# Side-chain changes in a minibinder against a ParE-like toxin domain

The starting design was a 94-residue minibinder modelled against a ParE-like toxin domain-containing protein. It sat with its second strand paired to a target strand and the face of its sheet against a target helix.

Target sequence: MIKVQLSNDNVLRVHYKAPQRIITKAVQLANEFINGSLLPRKLSNGKLRVIDVDTNNRIVIESTGKINLYEHQQYNKKIKLISR

Starting binder: MSFDYLEAKVKYSDEKGVKELAKMMVSYLGDISVEEVLKIANRLEEKLKEEKEDTIGMIVVPAKDKDGKEAFLTIALSKKGNNVYLTLALVEKN

Modelled complex:
Amino acid sequence: MIKVQLSNDNVLRVHYKAPQRIITKAVQLANEFINGSLLPRKLSNGKLRVIDVDTNNRIVIESTGKINLYEHQQYNKKIKLISR
Amino acid sequence: MSFDYLEAKVKYSDEKGVKELAKMMVSYLGDISVEEVLKIANRLEEKLKEEKEDTIGMIVVPAKDKDGKEAFLTIALSKKGNNVYLTLALVEKN
């Protein structure tokens, strides 16, 4: 697991060996979320919030406040389980 | 024209190697000092000692290159067995 420091003592949890350019972009977006300048979209079940990094990468924000970076296929598996 | 990507790794116990790597990466930047990089790496090492699993601790530091273009310096420490490795990476904002 890669743990990347974010603003205000938050942590981005990276769940795959993401390219550094992707991690850098994800940190920027996650910090914009933390400071309130970026509004994530909600999933229809209301339990998760999502920020799109690009076509293959998603930030998932859990109800606990945990901030995660997933590769597209990991994200699809996670969303499929929740939407059941 | 944008920068590509620069990355280098050194054993963290090699104090001279750590300083030389930091000097090399900082030489591409206009607003970060070697002292700042070393302080951040030391803080990451303290946090890494608290981890019971193999973990990579990382921070992405916003910076500027010599022309004022935005860049990012990644400072990462990884524990593998009894060794700790410092990785520094430069990414230009695209």
């Amino acid at each position: 697991m890669i743990k990347v420091q974010l603003s205000n003592d938050n942590v981005l949890r990276v769940h795959y060996k993401a390219p550094q350019r992707i991690i850098t972009k994800a940190v920027q977006l996650a910090n914009e979320f933390i400071n309130g300048s970026l509004l994530p979209r909600k999933l229809s079940n209301g339990k998760l919030r999502v920020i799109d990094v690009d076509t293959n990468n998603r930030i998932v924000i859990e109800s606990t406040g945990k901030i995660n970076l997933y590769e597209h296929q990991q994200y699809n598996k996670k969303i499929k389980l929740i939407s059941r | 024209m944008s920068f590509d990507y620069l990355e280098a790794k050194v054993k963290y116990s090699d104090e001279k190697g750590v300083k030389e790597l930091a000097k090399m990466m900082v030489s591409y930047l206009g607003d970060i000092s070697v002292e700042e990089v070393l302080k951040i790496a030391n803080r990451l090492e303290e946090k890494l000692k608290e981890e019971k699993e193999d973990t990579i601790g990382m921070i992405v530091v916003p910076a500027k290159d010599k022309d004022g273009k935005e860049a990012f310096l990644t400072i990462a420490l990884s524990k593998k067995g009894n060794n700790v490795y410092l990785t520094l990476a430069l990414v230009e904002k695209n």

Along the paired strands, binder Ile56 and Met58 made backbone hydrogen bonds to target Lys3, and Met58 also to Gln5. Ile56 rested on target Ile2, Met58 on Ile2, Val4 and Ile23, and Ile59 on Gln5, while binder Glu51 formed a salt bridge with Lys3. On the helix, binder Tyr5 and Thr74 met target Gln20, Val91 met Arg21, Val60 met Val27, and Phe72 lay across Thr24 and Gln28.

All structures and effects on binding here were computed, and none was checked by experiment. Each variant was built from and compared with the template, meaning the best design up to that point. Changed residues always belong to the binder.

## Val60 to Asn

Changing Val60 to Asn was predicted to destabilize the complex. Valine, on strand 2, had rested against target Val27, and the variant could not be placed reliably on the target. A polar amide probably made a poor partner for that hydrophobic side chain.

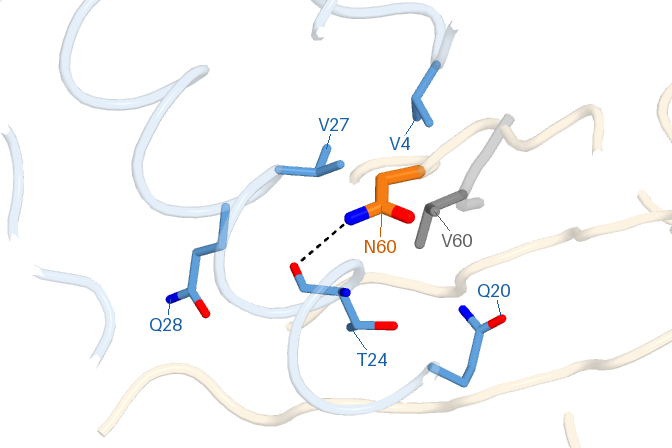
Val60 to Asn, with the old side chain in gray, the new one in orange, and target Val4, Gln20, Thr24, Val27 and Gln28 in blue. These views use one predicted model apiece and draw its polar contacts as dashes; the text counts only contacts that most of the models share.

## Lys47 to His

Lys47 to His was disfavored by the calculation. This lysine in helix 2 had only grazed target Gln5, yet the variant had no dependable binding mode. So marginal a contact did not explain the result.

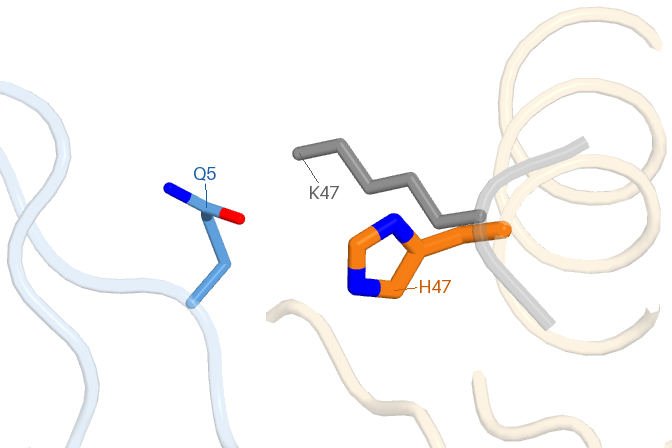
Lys47 to His beside target Gln5.

## Leu21 to Ala and Met58 to Ile

Together, Leu21 to Ala and Met58 to Ile were predicted to be deleterious. Leu21, in helix 1, had no consistent contact with the target, whereas Met58 had touched target Ile2, Val4 and Ile23. The variant's placement was uncertain, and a disturbed binder fold could not be told apart from lost interface packing.

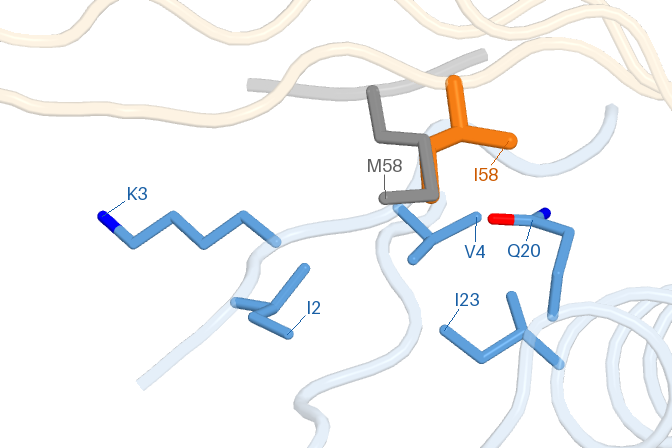
Met58 to Ile among target Ile2, Lys3, Val4, Gln20 and Ile23.

## Lys93 to Thr

Lys93 to Thr was predicted to be neutral and was not kept. The loop lysine had brushed target Gln28, and threonine made no lasting contact, so there was apparently little to lose.

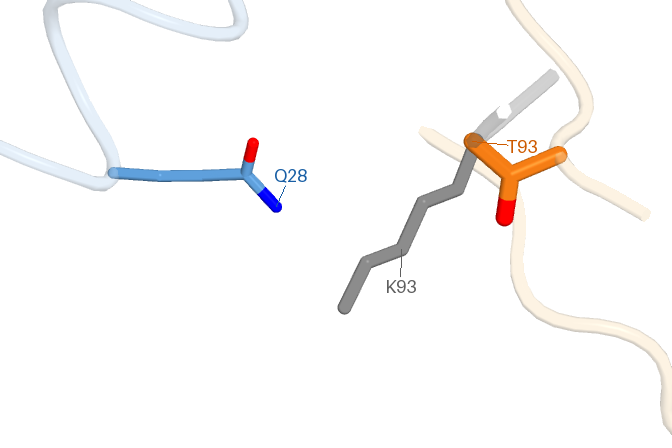
Lys93 to Thr near target Gln28.

## Val91 to Glu

Val91 to Glu was predicted to stabilize the complex greatly. Valine, on strand 4, had touched only target Arg21. Glutamate kept that contact and also reached target Thr24, packing against it and forming a hydrogen bond. A longer, acidic side chain plausibly suited this polar, positively charged patch of helix. The variant became the template.

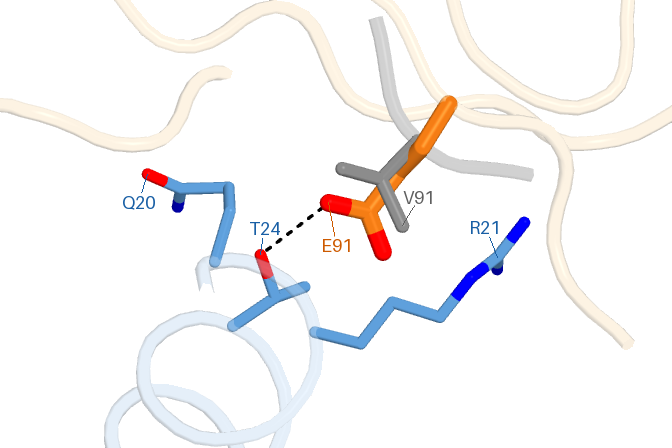
Val91 to Glu facing target Gln20, Arg21 and Thr24.

## Met58 to Ile and Glu91 to Ala

Combining Met58 to Ile with Glu91 to Ala was predicted to be severely damaging. No trustworthy arrangement of the complex emerged. Alanine could not supply glutamate's hydrogen bond to target Thr24, and isoleucine lacked methionine's reach toward target Ile23, so either change or both may have been responsible.

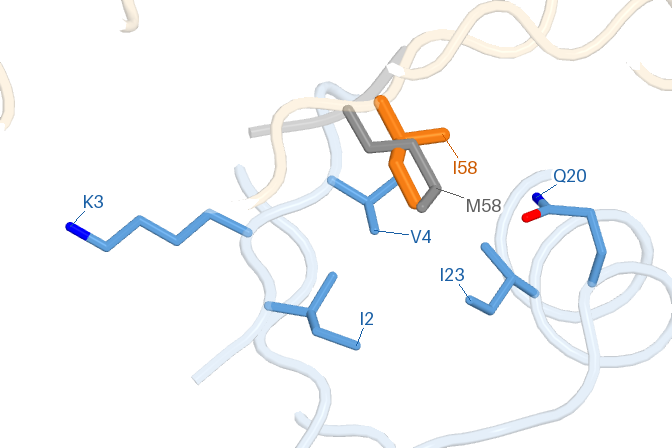
Met58 to Ile, shown with target Ile2, Val4 and Ile23.

## Ile59 to Gln and Glu91 to Val

The variant carrying Ile59 to Gln and Glu91 to Val was inferior by the score. Glutamine lay against target Gln5 as isoleucine had, while valine retained target Arg21 but gave up Thr24. Binder Asp54 gained a backbone hydrogen bond with target Met1. The loss at Thr24 seemed the likelier cause, although the change at 59 was not isolated.

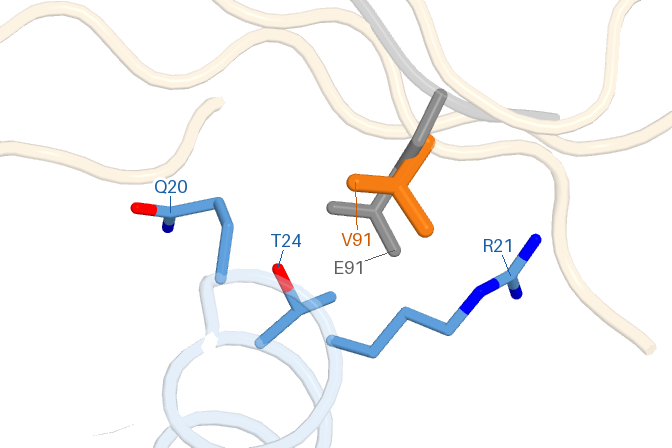
Glu91 to Val alongside target Gln20, Arg21 and Thr24.

## Gly57 to Leu

Gly57 to Leu was predicted to be beneficial. Glycine, on strand 2, had scarcely reached target Lys3, whereas leucine lay against it, and binder Thr55 lost its own contact there. Leucine probably covered the hydrocarbon part of the lysine, and replacing a flexible glycine may also have steadied the strand. Leu57 joined Glu91 in the template.

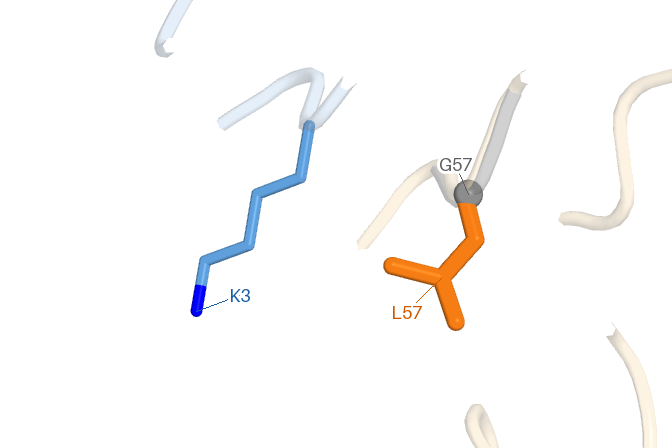
Gly57 to Leu next to target Lys3.

## Met58 to Ile

On its own, Met58 to Ile was strongly disfavored by the calculation. Isoleucine preserved the backbone bonds to target Lys3 and Gln5 and the packing against Ile2 and Val4, but no longer reached Ile23. Elsewhere, binder Glu92 lost a backbone hydrogen bond to target Arg21, and binder Asp54 gained one with target Met1. The shorter, branched side chain seemed able to hold the target strand but not to span across to the helix.

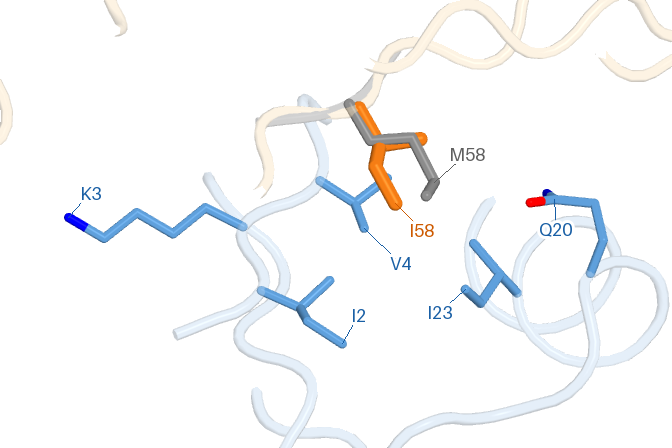
Met58 to Ile with target Ile2, Lys3, Val4, Gln20 and Ile23 around it.

## Ile56 to Val

Ile56 to Val was predicted to be tolerated, with no clear difference, and the template stayed as it was. Valine kept the backbone bonds to target Met1 and Lys3 and the contact with Ile2, while binder Met58 picked up target Gln20. Isoleucine's extra carbon appeared dispensable.

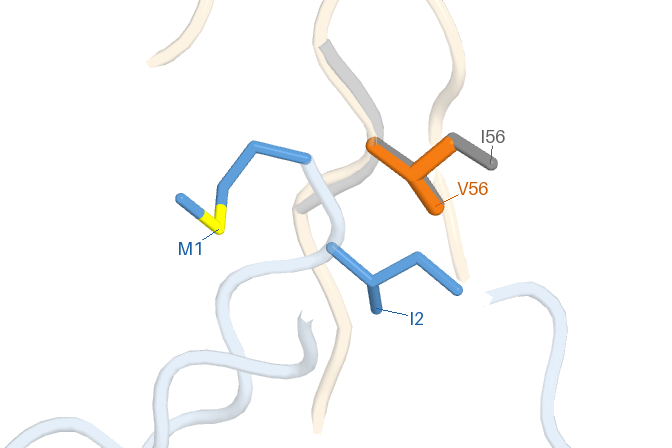
Ile56 to Val beside target Met1 and Ile2.

## Glu51 to Arg and Thr74 to Ser

Glu51 to Arg with Thr74 to Ser was predicted to destabilize the complex markedly. Glu51, in a loop, had formed a salt bridge with target Lys3, and Thr74, on strand 3, had hydrogen-bonded to target Gln20. The variant had no reliable docking geometry. Repulsion between arginine and Lys3 was a reasonable suspect, but this pair could not establish it.

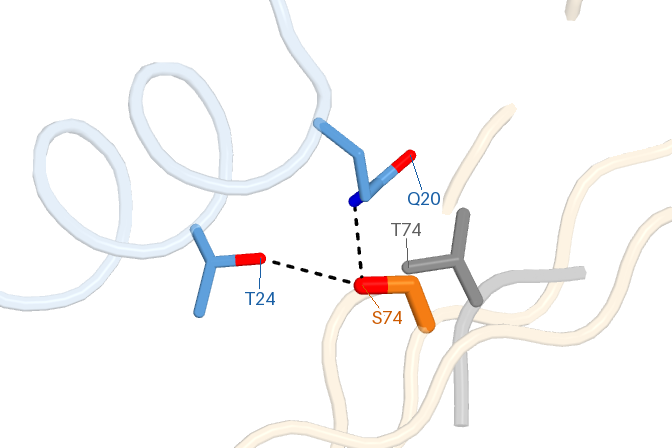
Thr74 to Ser near target Gln20 and Thr24.

## Met58 to Tyr

Met58 to Tyr was far inferior by the score. Methionine had fitted among target Ile2, Val4 and Ile23, and with tyrosine the binder's position became uncertain. A rigid ring with a polar tip probably could not fit where a slender, flexible chain had.

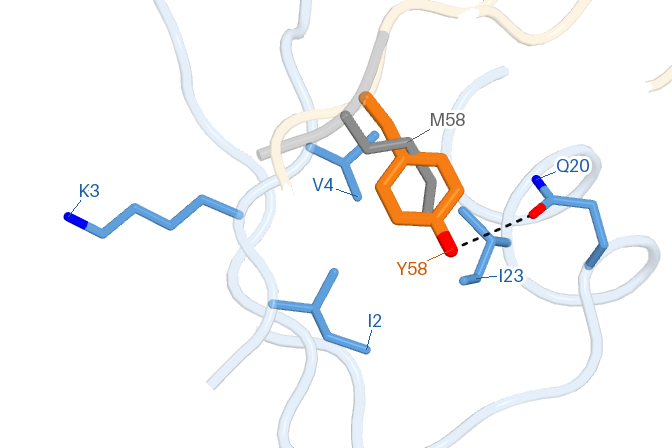
Met58 to Tyr among target Ile2, Val4 and Ile23.

## Glu91 to Asp

Glu91 to Asp was predicted to be highly deleterious. In this template glutamate also formed a salt bridge with target Arg21, which aspartate retained. However, the packing and hydrogen bond at target Thr24 disappeared, as did the backbone bond from binder Glu92 to Arg21. Negative charge alone seemed insufficient without glutamate's extra methylene.

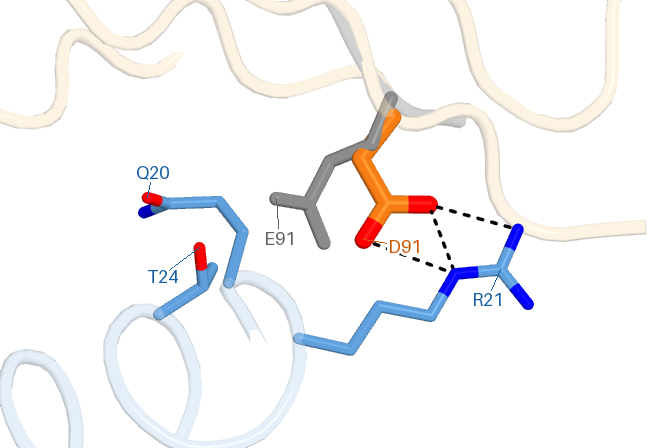
Glu91 to Asp facing target Gln20, Arg21 and Thr24.

## Ile56 to Tyr

The calculation disfavored Ile56 to Tyr. Tyrosine still touched target Ile2 and made the same backbone bonds to Met1 and Lys3, so the contacts offered no explanation. Since valine had been tolerated, this strand position may prefer a compact, beta-branched residue.

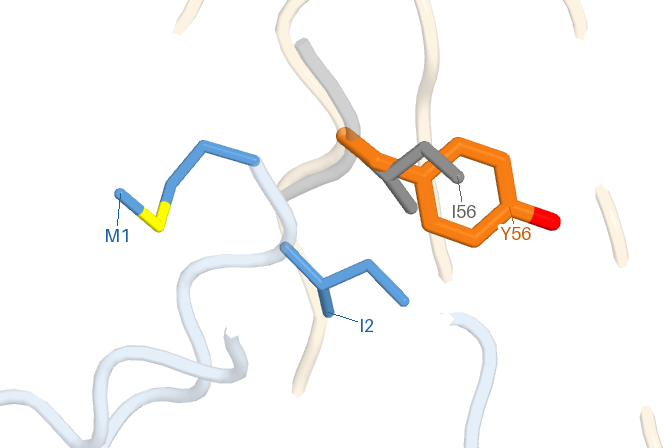
Ile56 to Tyr next to target Met1 and Ile2.

## Glu91 to Pro

Glu91 to Pro was predicted to be very damaging. Proline touched target Gln20 in place of Arg21 and Thr24. Arg21 also lost its salt bridge with binder Asp4 and its hydrogen bonds to the backbones of binder Asp4 and Glu92. Besides removing the carboxylate, proline may have distorted strand 4, since it restricts the backbone and has no amide hydrogen.

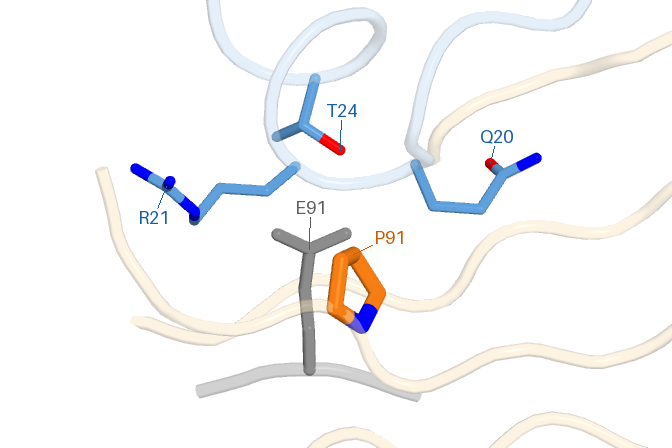
Glu91 to Pro with target Gln20, Arg21 and Thr24.

## Thr74 to Ser and Glu92 to Ala

Thr74 to Ser with Glu92 to Ala was favored by the calculation. Serine kept threonine's packing and hydrogen bond with target Gln20, and alanine kept the bond to target Arg21, which ran through the binder backbone. Binder Met58 gained a contact with Gln20, perhaps because the smaller serine left room, but neither change could be credited alone. Both entered the template. In hindsight, this made Glu51 to Arg the more likely culprit in the earlier Ser74 variant.

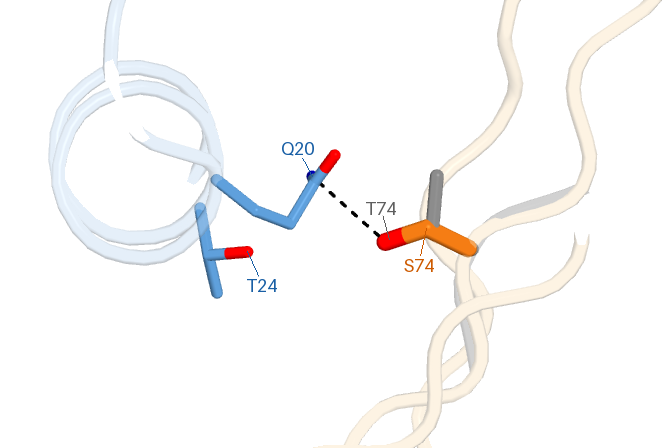
Thr74 to Ser alongside target Gln20 and Thr24.

## Asp4 to Glu and Met58 to Ile

Asp4 to Glu plus Met58 to Ile was predicted to destabilize the complex severely. Asp4, in a loop, had held target Arg21 through a salt bridge and a backbone hydrogen bond, whereas glutamate found no stable partner. Isoleucine stayed on the target strand but lost Gln20 and Ile23. The salt bridge from binder Glu91 and the backbone bond from binder Ala92 to Arg21 also went. Because Ile58 alone had been strongly disfavored, the share due to Glu4 was unclear.

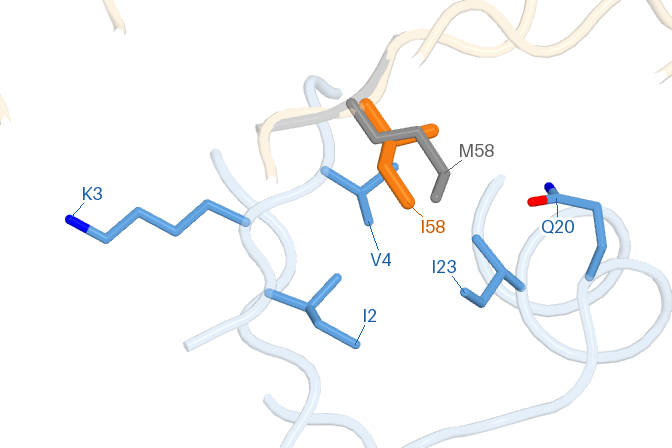
Met58 to Ile near target Ile2, Val4, Gln20 and Ile23.

## Met58 to Asp

Met58 to Asp was predicted to be strongly deleterious. Methionine had contacted target Ile2, Val4, Gln20 and Ile23, and the variant yielded no credible bound structure. Burying a short, charged side chain in this largely hydrophobic site would probably cost hydration while leaving space unfilled.

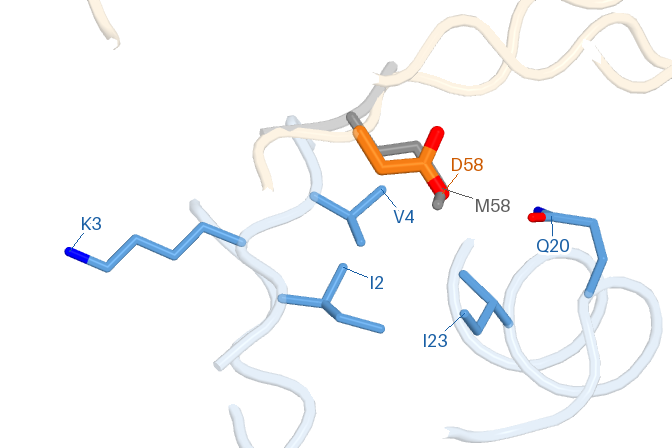
Met58 to Asp, with the variant laid onto the template's pose, beside target Ile2, Val4, Gln20 and Ile23.

## Asp54 to Tyr

Asp54 to Tyr was heavily disfavored by the calculation. The loop aspartate had only skimmed target Met1, but tyrosine settled against target Lys3. Although binder Val60 gained a contact with target Val27, binder Glu51 lost its salt bridge to Lys3, and binder Ile56 and Asp4 lost backbone bonds to target Met1 and Arg21, respectively. The bulky ring may have shifted how the whole binder sat.

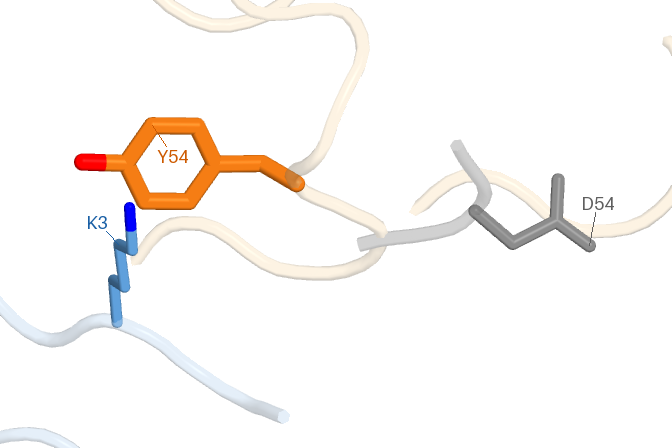
Asp54 to Tyr beside target Lys3, with the old binder laid onto the new pose.

## The overall best design

The best design carried Gly57 to Leu, Thr74 to Ser, Val91 to Glu and Glu92 to Ala. It was far superior to the start by the score, and its interface was predicted with confidence.

Final binder: MSFDYLEAKVKYSDEKGVKELAKMMVSYLGDISVEEVLKIANRLEEKLKEEKEDTILMIVVPAKDKDGKEAFLSIALSKKGNNVYLTLALEAKN

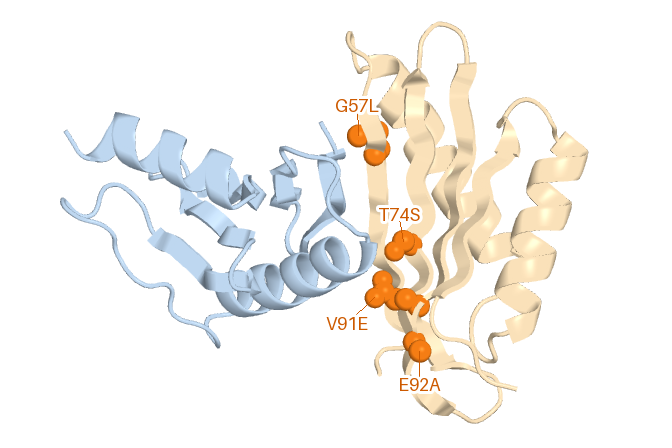
The whole final complex, with the target in pale blue, the binder in pale orange, and side chains that differ from the start as orange spheres.

## What this target wants from a binder

The predictions favored a binder that paired with the target backbone from Met1 to Gln5 while also holding the neighboring helix. Binder Met58 linked the two surfaces, its long, flexible hydrophobic chain reaching from target Ile2 and Val4 to Ile23. Beside it, the preferred residues were isoleucine or valine at 56 and leucine at 57, with Leu57 and the acidic Glu51 both engaging target Lys3.

On the helix, the predictions favored glutamate at binder position 91, long enough to engage both target Arg21 and Thr24. Binder Asp4 and the backbone at 92 also held Arg21, a small hydroxyl residue at 74 joined Tyr5 at target Gln20, and hydrophobic Val60 and Phe72 covered target Thr24.

The calculations argued against isoleucine, tyrosine or aspartate at binder position 58, shorter residues or proline at 91, asparagine at 60, histidine at 47, and tyrosine at 54 or 56. A positive charge at 51 also looked best avoided, though it was seen only alongside another change.